Substitutions in a minibinder against a RelE/ParE family toxin

The starting design was a 90-residue minibinder that laid two helices and a loop against a type II toxin-antitoxin system RelE/ParE family toxin from Planctomycetales. All structures and binding effects described here were computed, and none was measured.

Target sequence: MSRRVSLTDRARRQLDDAAEWWSKNRSAEQAERWADLFTQAILDLGESAQRQPRARESKSLPIELRELLFGLGKKPSHRALFAIRPDQVVVYAIRHVSQSDVGIDDL

Starting binder: EEEVSEEVRRAFARLLKRLKGRSKRYREAARKIRSPEAREKLREKFRSRVRKRLRFFFRTTDLPKSEAERYLSLLDDPGFDRFLDEEFLR

Modelled complex:
């Protein structure tokens, strides 16, 4: 069966901040569409997490960090950084794709 | 209300604050719509958006599975529309 998906408090705040960015920079309607689709993609990790690629940061961290890329248009705009535990997927961060690498202090 | 961790309670309070801010923008837009049918469609769309955000919260927060399922069940109850109307849509 699928794994439960959870967000750390930091990841949840980052998700909310990203939605606000869309609202300010595009429209409220686009922000809602982005949020609806991205949150569904995050929940789908319960079934798909093992198929997602390792994040580039994983080599420098004590945990195996993977990434889910998402965007409304042609290219991804955001990434969700997560780890797989035996009975859940934990999302540690949600970042714009242009942001610098995460370190242990960012999780 | 169930006993939950302080972290979950704080995160829920932040979510409610954000939703109330969004409802203010919705109410401003709704006042400009003359058609009762169009106003009701916008109202239903907003209810749906609030439900989606609450569902995502309860599915992804650090609550025991049985507690999360109880809250998720309440969100699907037709009577929950009345709560949404009173809390957000007056």
């Amino acid at each position: 069966m699928s794994r439960r998906v959870s967000l750390t408090d930091r990841a949840r705040r980052q998700l909310d901040d990203a939605a606000e960015w869309w609202s300010k920079n595009r429209s409220a309607e686009q922000a809602e569409r982005w949020a609806d689709l991205f949150t569904q993609a995050i929940l789908d990790l319960g079934e798909s997490a093992q198929r997602q690629p390792r994040a580039r940061e994983s080599k420098s961290l004590p945990i195996e960090l993977r990434e889910l890329l998402f965007g409304l248009g042609k290219k991804p705009s955001h990434r969700a950084l997560f780890a797989i535990r035996p009975d859940q997927v934990v999302v540690y961060a949600i970042r714009h794709v242009s942001q610098s690498d995460v370190g242990i202090d960012d999780l | 209300e169930e006993e939950v961790s302080e972290e979950v309670r704080r995160a829920f309070a932040r979510l409610l604050k954000r939703l109330k801010g969004r409802s203010k923008r919705y109410r401003e837009a709704a006042r400009k719509i003359r058609s009762p049918e169009a106003r009701e469609k916008l109202r239903e769309k907003f209810r749906s958006r609030v439900r989606k955000r609450l569902r995502f919260f309860f599915r992804t927060t650090d609550l025991p599975k049985s507690e999360a399922e109880r809250y998720l069940s309440l969100l699907d109850d037709p009577g929950f529309d009345r709560f949404l109307d009173e809390e957000f849509l007056r």

On the binder's first helix, Arg14, Arg18 and Arg22 formed salt bridges with the target's Asp9, Asp16, Asp17 and Glu32. On its second helix, Arg49 lay against the target's Glu32, while Lys52 and Arg53 paired with Asp36 and Asp16. Further along, binder Phe56 sat among the target's Leu7, Leu15, Thr39, Ile42 and Leu43. Binder Thr60 hydrogen-bonded to target Leu7 and Arg12, and the following loop reached target Arg4. Each variant was built on and compared with the best design so far, called the template.

Following Lys45Asn, in the second helix, the binder was predicted to hold the target about as tightly as before. Neither lysine nor asparagine made a lasting contact, so removing the charge apparently cost little. The starting design remained the template.

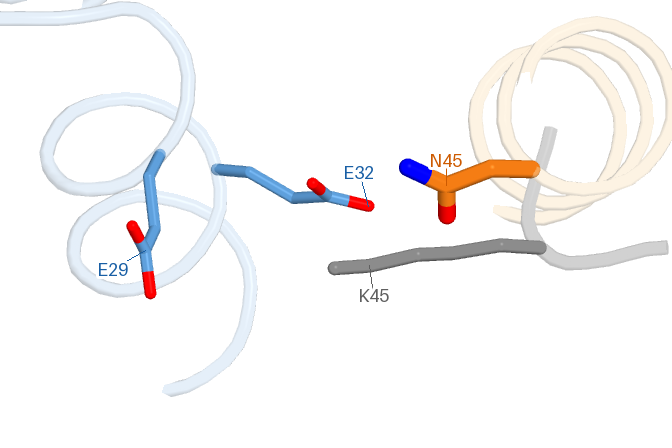
Lys45Asn near target Glu29 and Glu32, with the old side chain in gray, the new one in orange and target residues in blue. In every panel, a dashed line is a polar contact in that particular model; some don't hold up in repeat predictions, and the text doesn't count them.

Ala29Glu, Arg49Phe and Lys52Arg together made for a better predicted binder. In the second helix, Arg52 kept lysine's salt bridge to target Asp36 and also reached Glu32, as a broad guanidinium group can. Phe49 lay against Glu32 as arginine had, and binder Arg53 switched from target Asp16 to Asp36. Position 29, in the first helix, had no stable contact either way. Fuller pairing with the acidic patch may explain the gain, though no substitution was tested alone. All three entered the template.

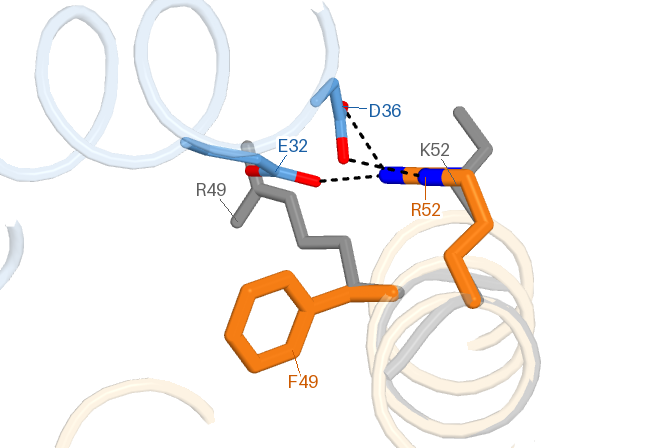
Lys52Arg and Arg49Phe beside target Glu32 and Asp36.

Once Arg18His, Thr60Trp and Asp62Tyr were made, the modelled grip was far looser, and the binder could not be placed reliably. In the template, Arg18 paired with target Asp16 and Glu20, Thr60 nestled against Val5 and Leu7 while hydrogen-bonding to Leu7 and Arg12, and Asp62 only grazed Arg4. Tryptophan may have been too bulky for threonine's place, and histidine would replace arginine's charge poorly, but the effects could not be separated. The variant was dropped.

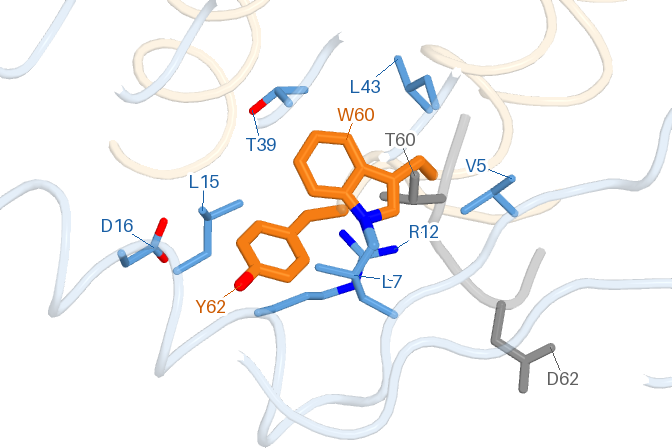
Thr60Trp and Asp62Tyr with target residues including Val5, Leu7 and Arg12.

The variant carrying Arg14Lys, Tyr26Asn and Arg52Asn was classed as reducing predicted affinity. Lys14 lost arginine's salt bridge to target Asp9, and the short, neutral Asn52 merely brushed Asp36 where arginine had paired with both it and Glu32. Asn26 gained only a faint touch on target Glu32. Binder Thr60 also lost its backbone bond to target Leu7. The missing charge pairs probably outweighed small gains elsewhere, and the template stood.

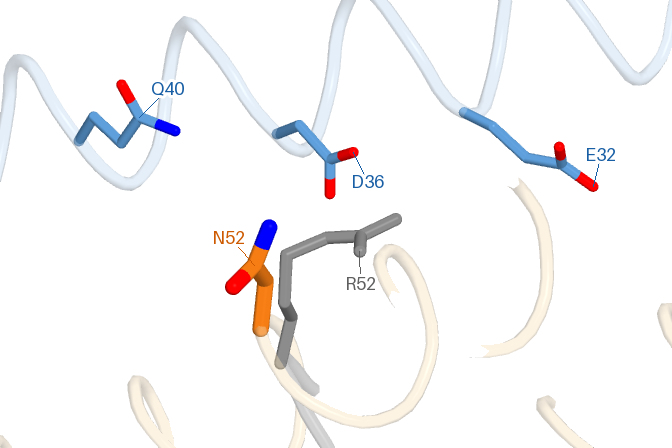
Arg52Asn beside target Glu32, Asp36 and Gln40.

Predicted binding after Arg18Phe alone was worse than the template's. The ring rested against target Ala19 but could not replace the salt bridges to Asp16 and Glu20. Binder Arg53 swung from target Asp36 back to Asp16, and Thr60 lost its backbone bond to Leu7. This template seemed to depend on a positive charge at position 18, and arginine stayed.

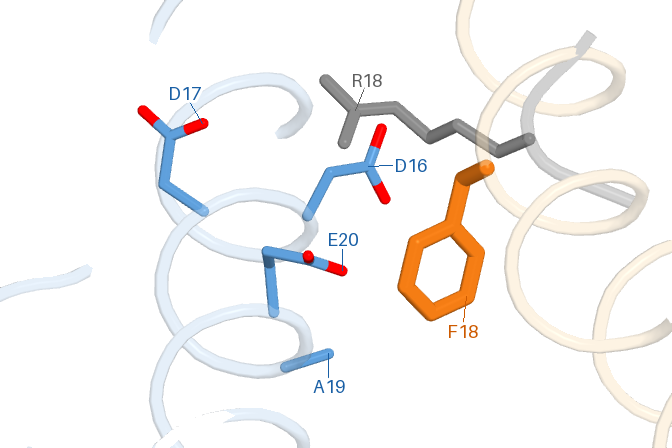
Arg18Phe among target Asp16, Asp17, Ala19 and Glu20.

The combination of Arg18Asp, Arg25Lys and Phe49His had an unfavorable computed effect on binding. Asp18 brought a negative charge toward the target's acidic residues and made no stable contact. Lys25 gave up arginine's light touch on target Ser23 and Ala28. His49 added a hydrogen bond to Glu32, but the Arg53 bridge to Asp36 and the Thr60 backbone bond to Leu7 disappeared. Charge reversal was a plausible cause, and none of the three was kept.

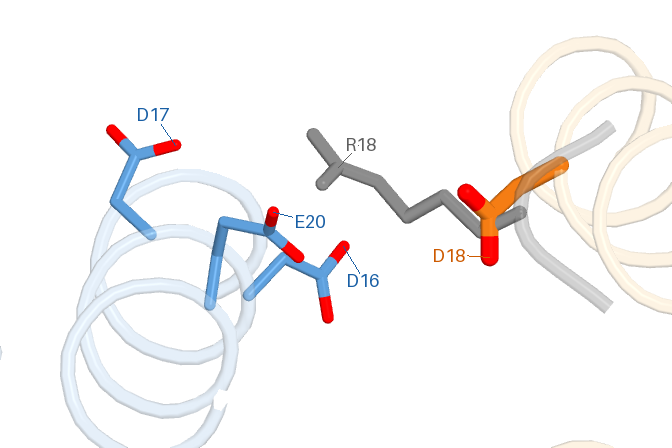
Arg18Asp facing target Asp16, Asp17 and Glu20.

Following Arg18Phe, Ile33Leu and Arg59Lys, the binder was expected to hold the target less tightly. Phe18 found no lasting partner, and neighboring Arg14 lost its bridge to target Asp9. The other changes looked conservative: loop position 33 stayed clear of the target, and Lys59 leaned on target Leu43 as arginine had. Since Arg18Phe had been detrimental by itself, it was the likeliest cause. The template was retained.

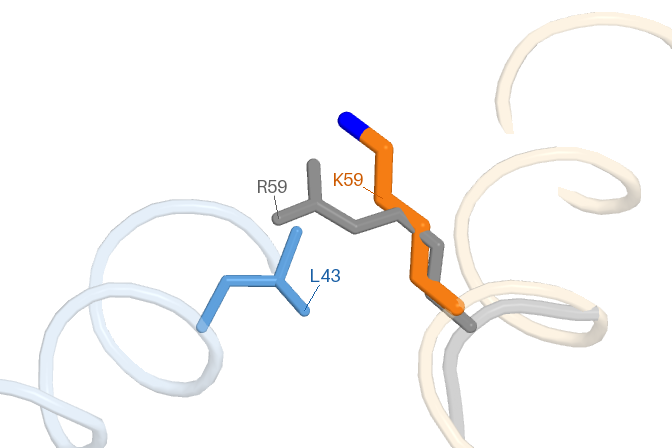
Arg59Lys beside target Leu43.

Phe56Tyr made for a far worse predicted binder. Phenylalanine had filled the largely hydrophobic pocket of target Leu7, Leu15, Thr39, Ile42 and Leu43. Tyrosine kept Thr39 and Leu43 and touched Asp36, but lost Leu7, Leu15 and Ile42. Burying a hydroxyl without a hydrogen-bond partner is costly, which probably drove the ring out of position. One added oxygen was enough, and Phe56 was kept.

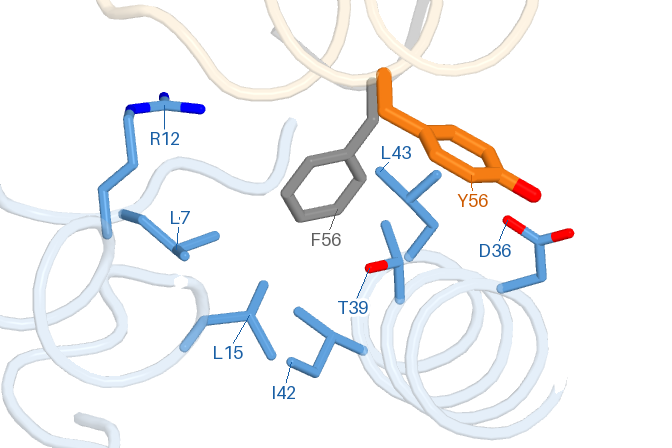
Phe56Tyr with target Leu7, Leu15, Asp36, Thr39, Ile42 and Leu43.

Once Arg25Thr, Arg52Leu and Leu63His were introduced, the predicted grip weakened greatly and no dependable binding arrangement emerged. Arg25 and Leu63 had been peripheral, whereas Arg52 had bridged target Glu32 and Asp36. Leucine cannot pair with carboxylates, making it the main suspect, although it was not isolated. The variant was discarded.

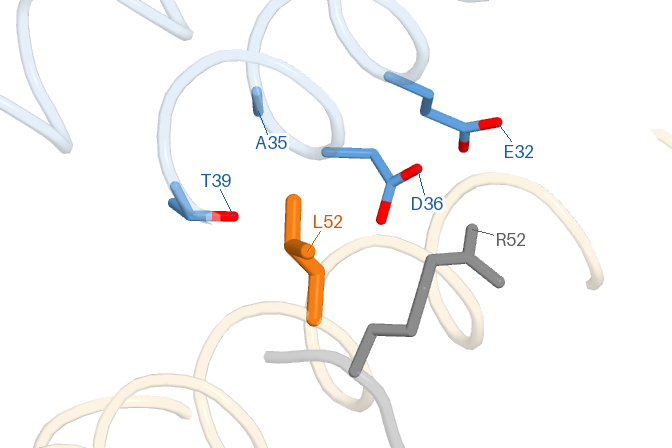
Arg52Leu near target Glu32, Ala35, Asp36 and Thr39.

Gly21Arg, in the first helix, was classed as neutral for predicted affinity. Glycine had no stable contact, and arginine only skimmed target Glu20. Placing a positive charge near an acid apparently achieved little without a settled salt bridge. The template did not change.

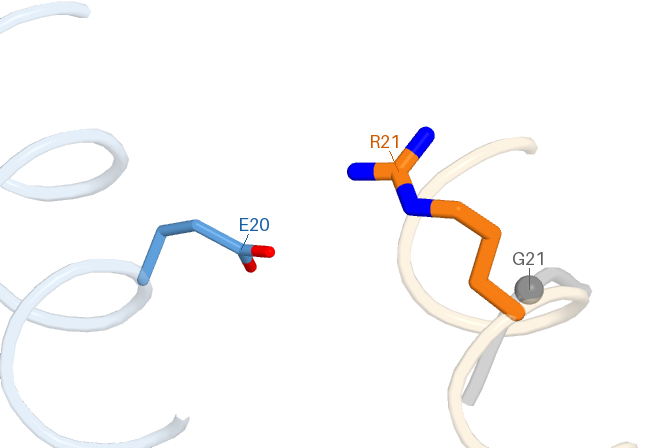
Gly21Arg near target Glu20.

Modelled binding after Arg18Met, Tyr26Met and Leu63Lys fell below that of the template. Met18 still lay against target Asp16, mimicking arginine's hydrocarbon stem, but formed no salt bridges, and binder Arg14 lost its contacts with Asp9 and Arg13. Position 26 stayed off the target, and position 63 still only grazed Arg4. This again suggested that shape could not replace charge at position 18 in this template, which was retained.

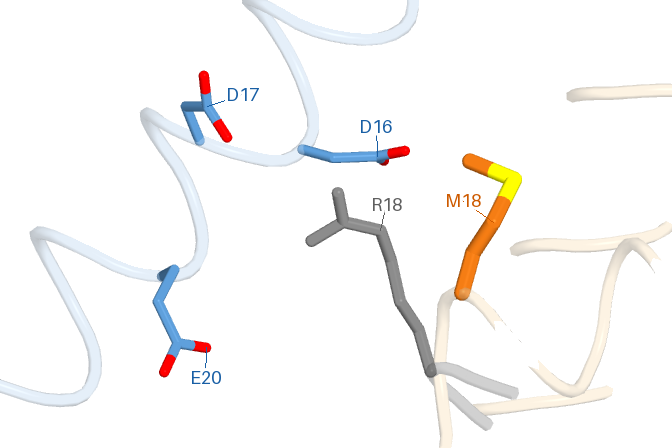
Arg18Met beside target Asp16, Asp17 and Glu20.

Thr61Val, in the loop after the second helix, had essentially no computed effect on binding. The hydrogen bond to target Arg4 came from the binder's backbone, so the similarly shaped valine preserved it without a hydroxyl. It offered no advantage, and threonine stayed.

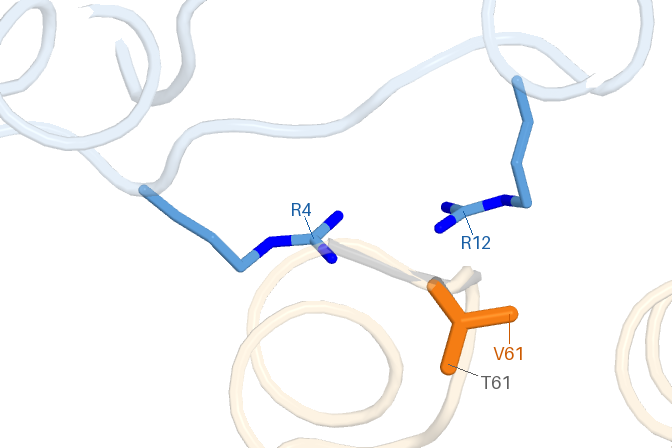
Thr61Val near target Arg4 and Arg12.

Following Arg9Ala, Arg22Met and Lys45Arg, the binder was predicted to bind more tightly. Arg22 had no stable contact in the template, whereas Met22 settled against target Ser23. Arg45 turned lysine's glancing contact with Glu32 into a salt bridge, and position 9 stayed off the interface. Binder Arg25 also engaged target Ser23, and Phe49 reached Ala35, while Arg18 lost its bridge to Asp16 and Arg53 its bridge to Asp36. The new contacts presumably outweighed these losses, though credit could not be divided. This variant became the template.

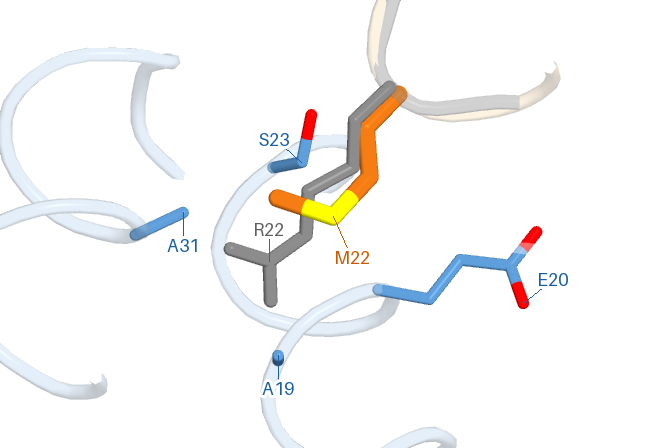
Arg22Met with target Ala19, Glu20, Ser23 and Ala31, the earlier binder superimposed on the new pose.

Arg25Tyr, Phe57Met and Leu63Ala left predicted binding about unchanged. Tyr25 traded a hydrogen bond to the backbone of target Ser23 for contact with Ser23 and Lys24. Met57 lay along target Arg12 as phenylalanine had, and the backbone of Ala63 bonded to Arg4. These positions appeared tolerant, although opposing effects might have cancelled. The variant was not adopted.

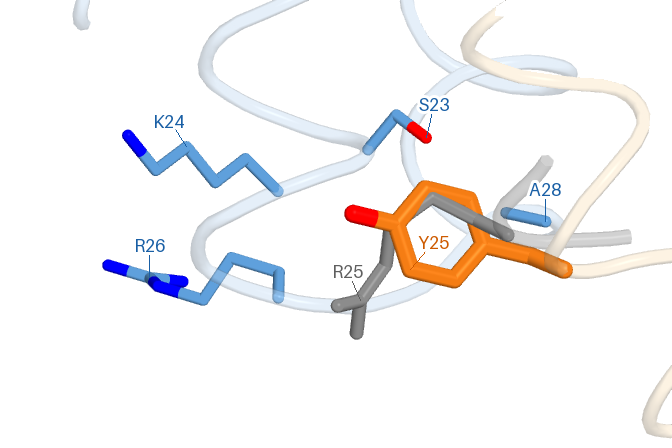
Arg25Tyr near target Ser23, Lys24, Arg26 and Ala28.

Once Leu15Phe, Arg45Val and Phe56Trp were made, the computed grip was much looser, with no trustworthy placement of the binder. Binder Leu15 had only brushed target Asp16, but valine removed the charge that paired with Glu32, and tryptophan enlarged the ring that had occupied the hydrophobic pocket. Given the result with tyrosine, a poor fit at position 56 seemed likely, though unproven. The template stood.

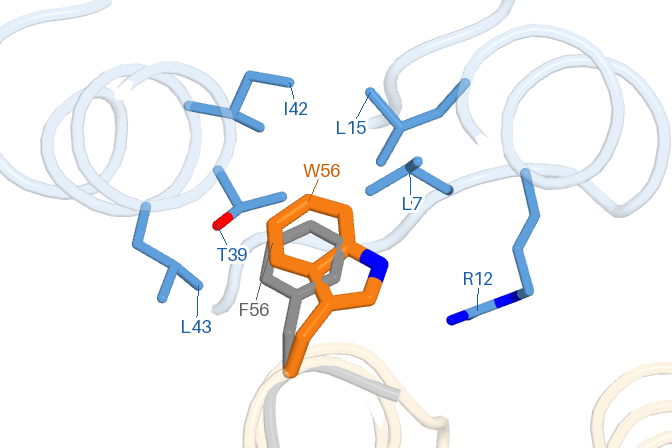
Phe56Trp with target Leu7, Leu15, Thr39, Ile42 and Leu43.

The variant with Phe46Ser, Arg52Leu and Phe57Pro was classed as strongly reducing predicted affinity. The binder docked differently, with Leu52 leaving target Asp36 for Leu7, Thr39 and Leu43, part of the pocket Phe56 had occupied. Pro57 left Arg12 and made only faint contacts, and Ser46 lost a slight touch on Glu32. Proline may have distorted the second helix while leucine favored a nonpolar surface. None was carried forward.

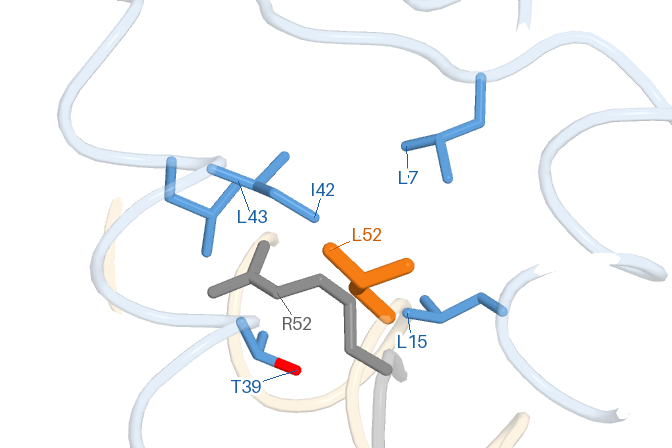
Arg52Leu with target Leu7, Leu15, Thr39, Ile42 and Leu43, the earlier binder overlaid on the new pose.

Predicted binding after Arg18Phe, now made on the newer template, was on par with that template's. Phe18 again rested against target Ala19, giving up salt bridges to Asp17 and Glu20, but this time binder Arg14 moved from Asp9 to Asp17. That compensation, or the contacts gained around Met22 and Arg45, may have made the charge dispensable. The same substitution could thus fare differently in different backgrounds. With no gain, Arg18 stayed.

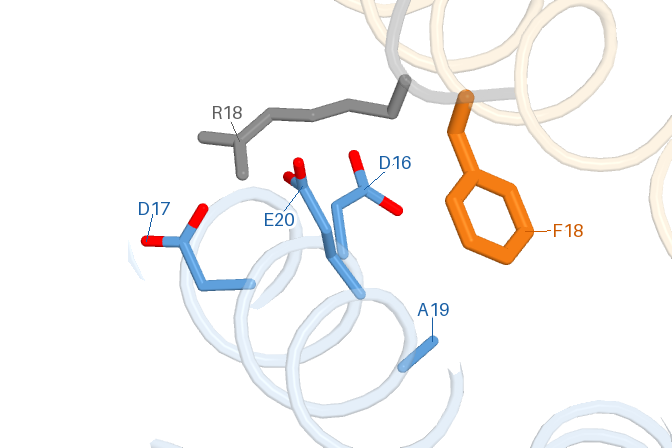
Arg18Phe in the newer template, near target Asp16, Asp17, Ala19 and Glu20.

Leu15His, in the binder's first helix, had a favorable computed effect on binding. Leucine had only brushed target Asp16, whereas histidine hydrogen-bonded to it, giving the carboxylate a polar partner. Further along the helix, binder Arg25 engaged target Arg26 and Ser27, and binder Glu29 bonded to the backbone of Ala28. A few contacts lapsed, including the Arg53 bridge to Asp16. The gain belonged to this one substitution, probably through both the new bond and the adjustments around it, and it was kept.

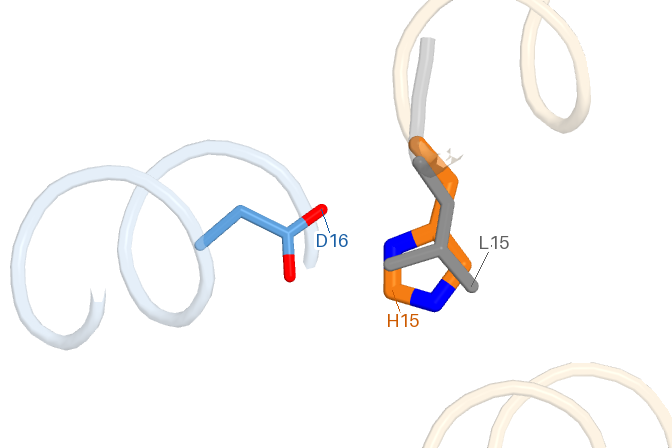
Leu15His beside target Asp16.

That variant was the best design overall and was predicted to bind far better than the start, with a confidently modelled interface. It carried Arg9Ala, Leu15His, Arg22Met, Ala29Glu, Lys45Arg, Arg49Phe and Lys52Arg.

Final binder: EEEVSEEVARAFARHLKRLKGMSKRYREEARKIRSPEAREKLRERFRSFVRRRLRFFFRTTDLPKSEAERYLSLLDDPGFDRFLDEEFLR

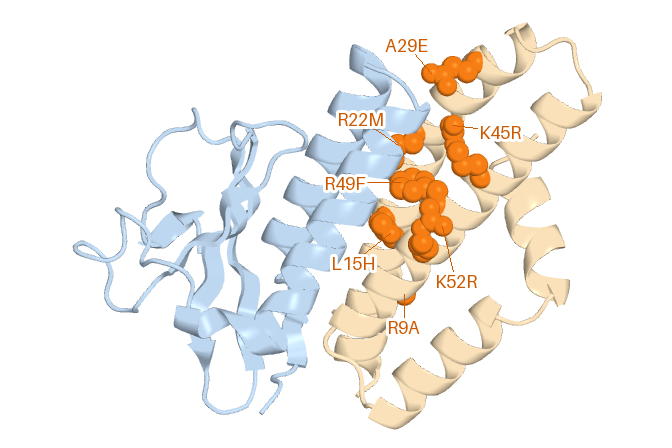
The final complex, with the target in pale blue, the binder in pale orange and side chains that differ from the start as orange spheres.

Taken together, the predictions favored a hydrophobic anchor supported by partners for the target's acids. The anchor was binder Phe56, in the pocket formed by target Leu7, Leu15, Thr39, Ile42 and Leu43, with the small Thr60 nearby bonding to Leu7 and Arg12. The best design offered Arg45 and Arg52 to target Glu32 and Asp36, with Phe49 lying between them. On the first helix, it set the hydrogen-bond donor His15 against target Asp16, Met22 against the surface around Ser23, and Arg14 and Arg18 against Asp9 and Asp17, although the charge at 18 mattered less in the later template.

The predictions argued most directly against a polar or larger ring at binder position 56. Combined substitutions also cautioned against a neutral residue at 52, an acid at 18, bulk at 60 and proline within the second helix. Extra charge that found no firm partner, or a side-chain swap where the backbone made the contact, brought no predicted benefit.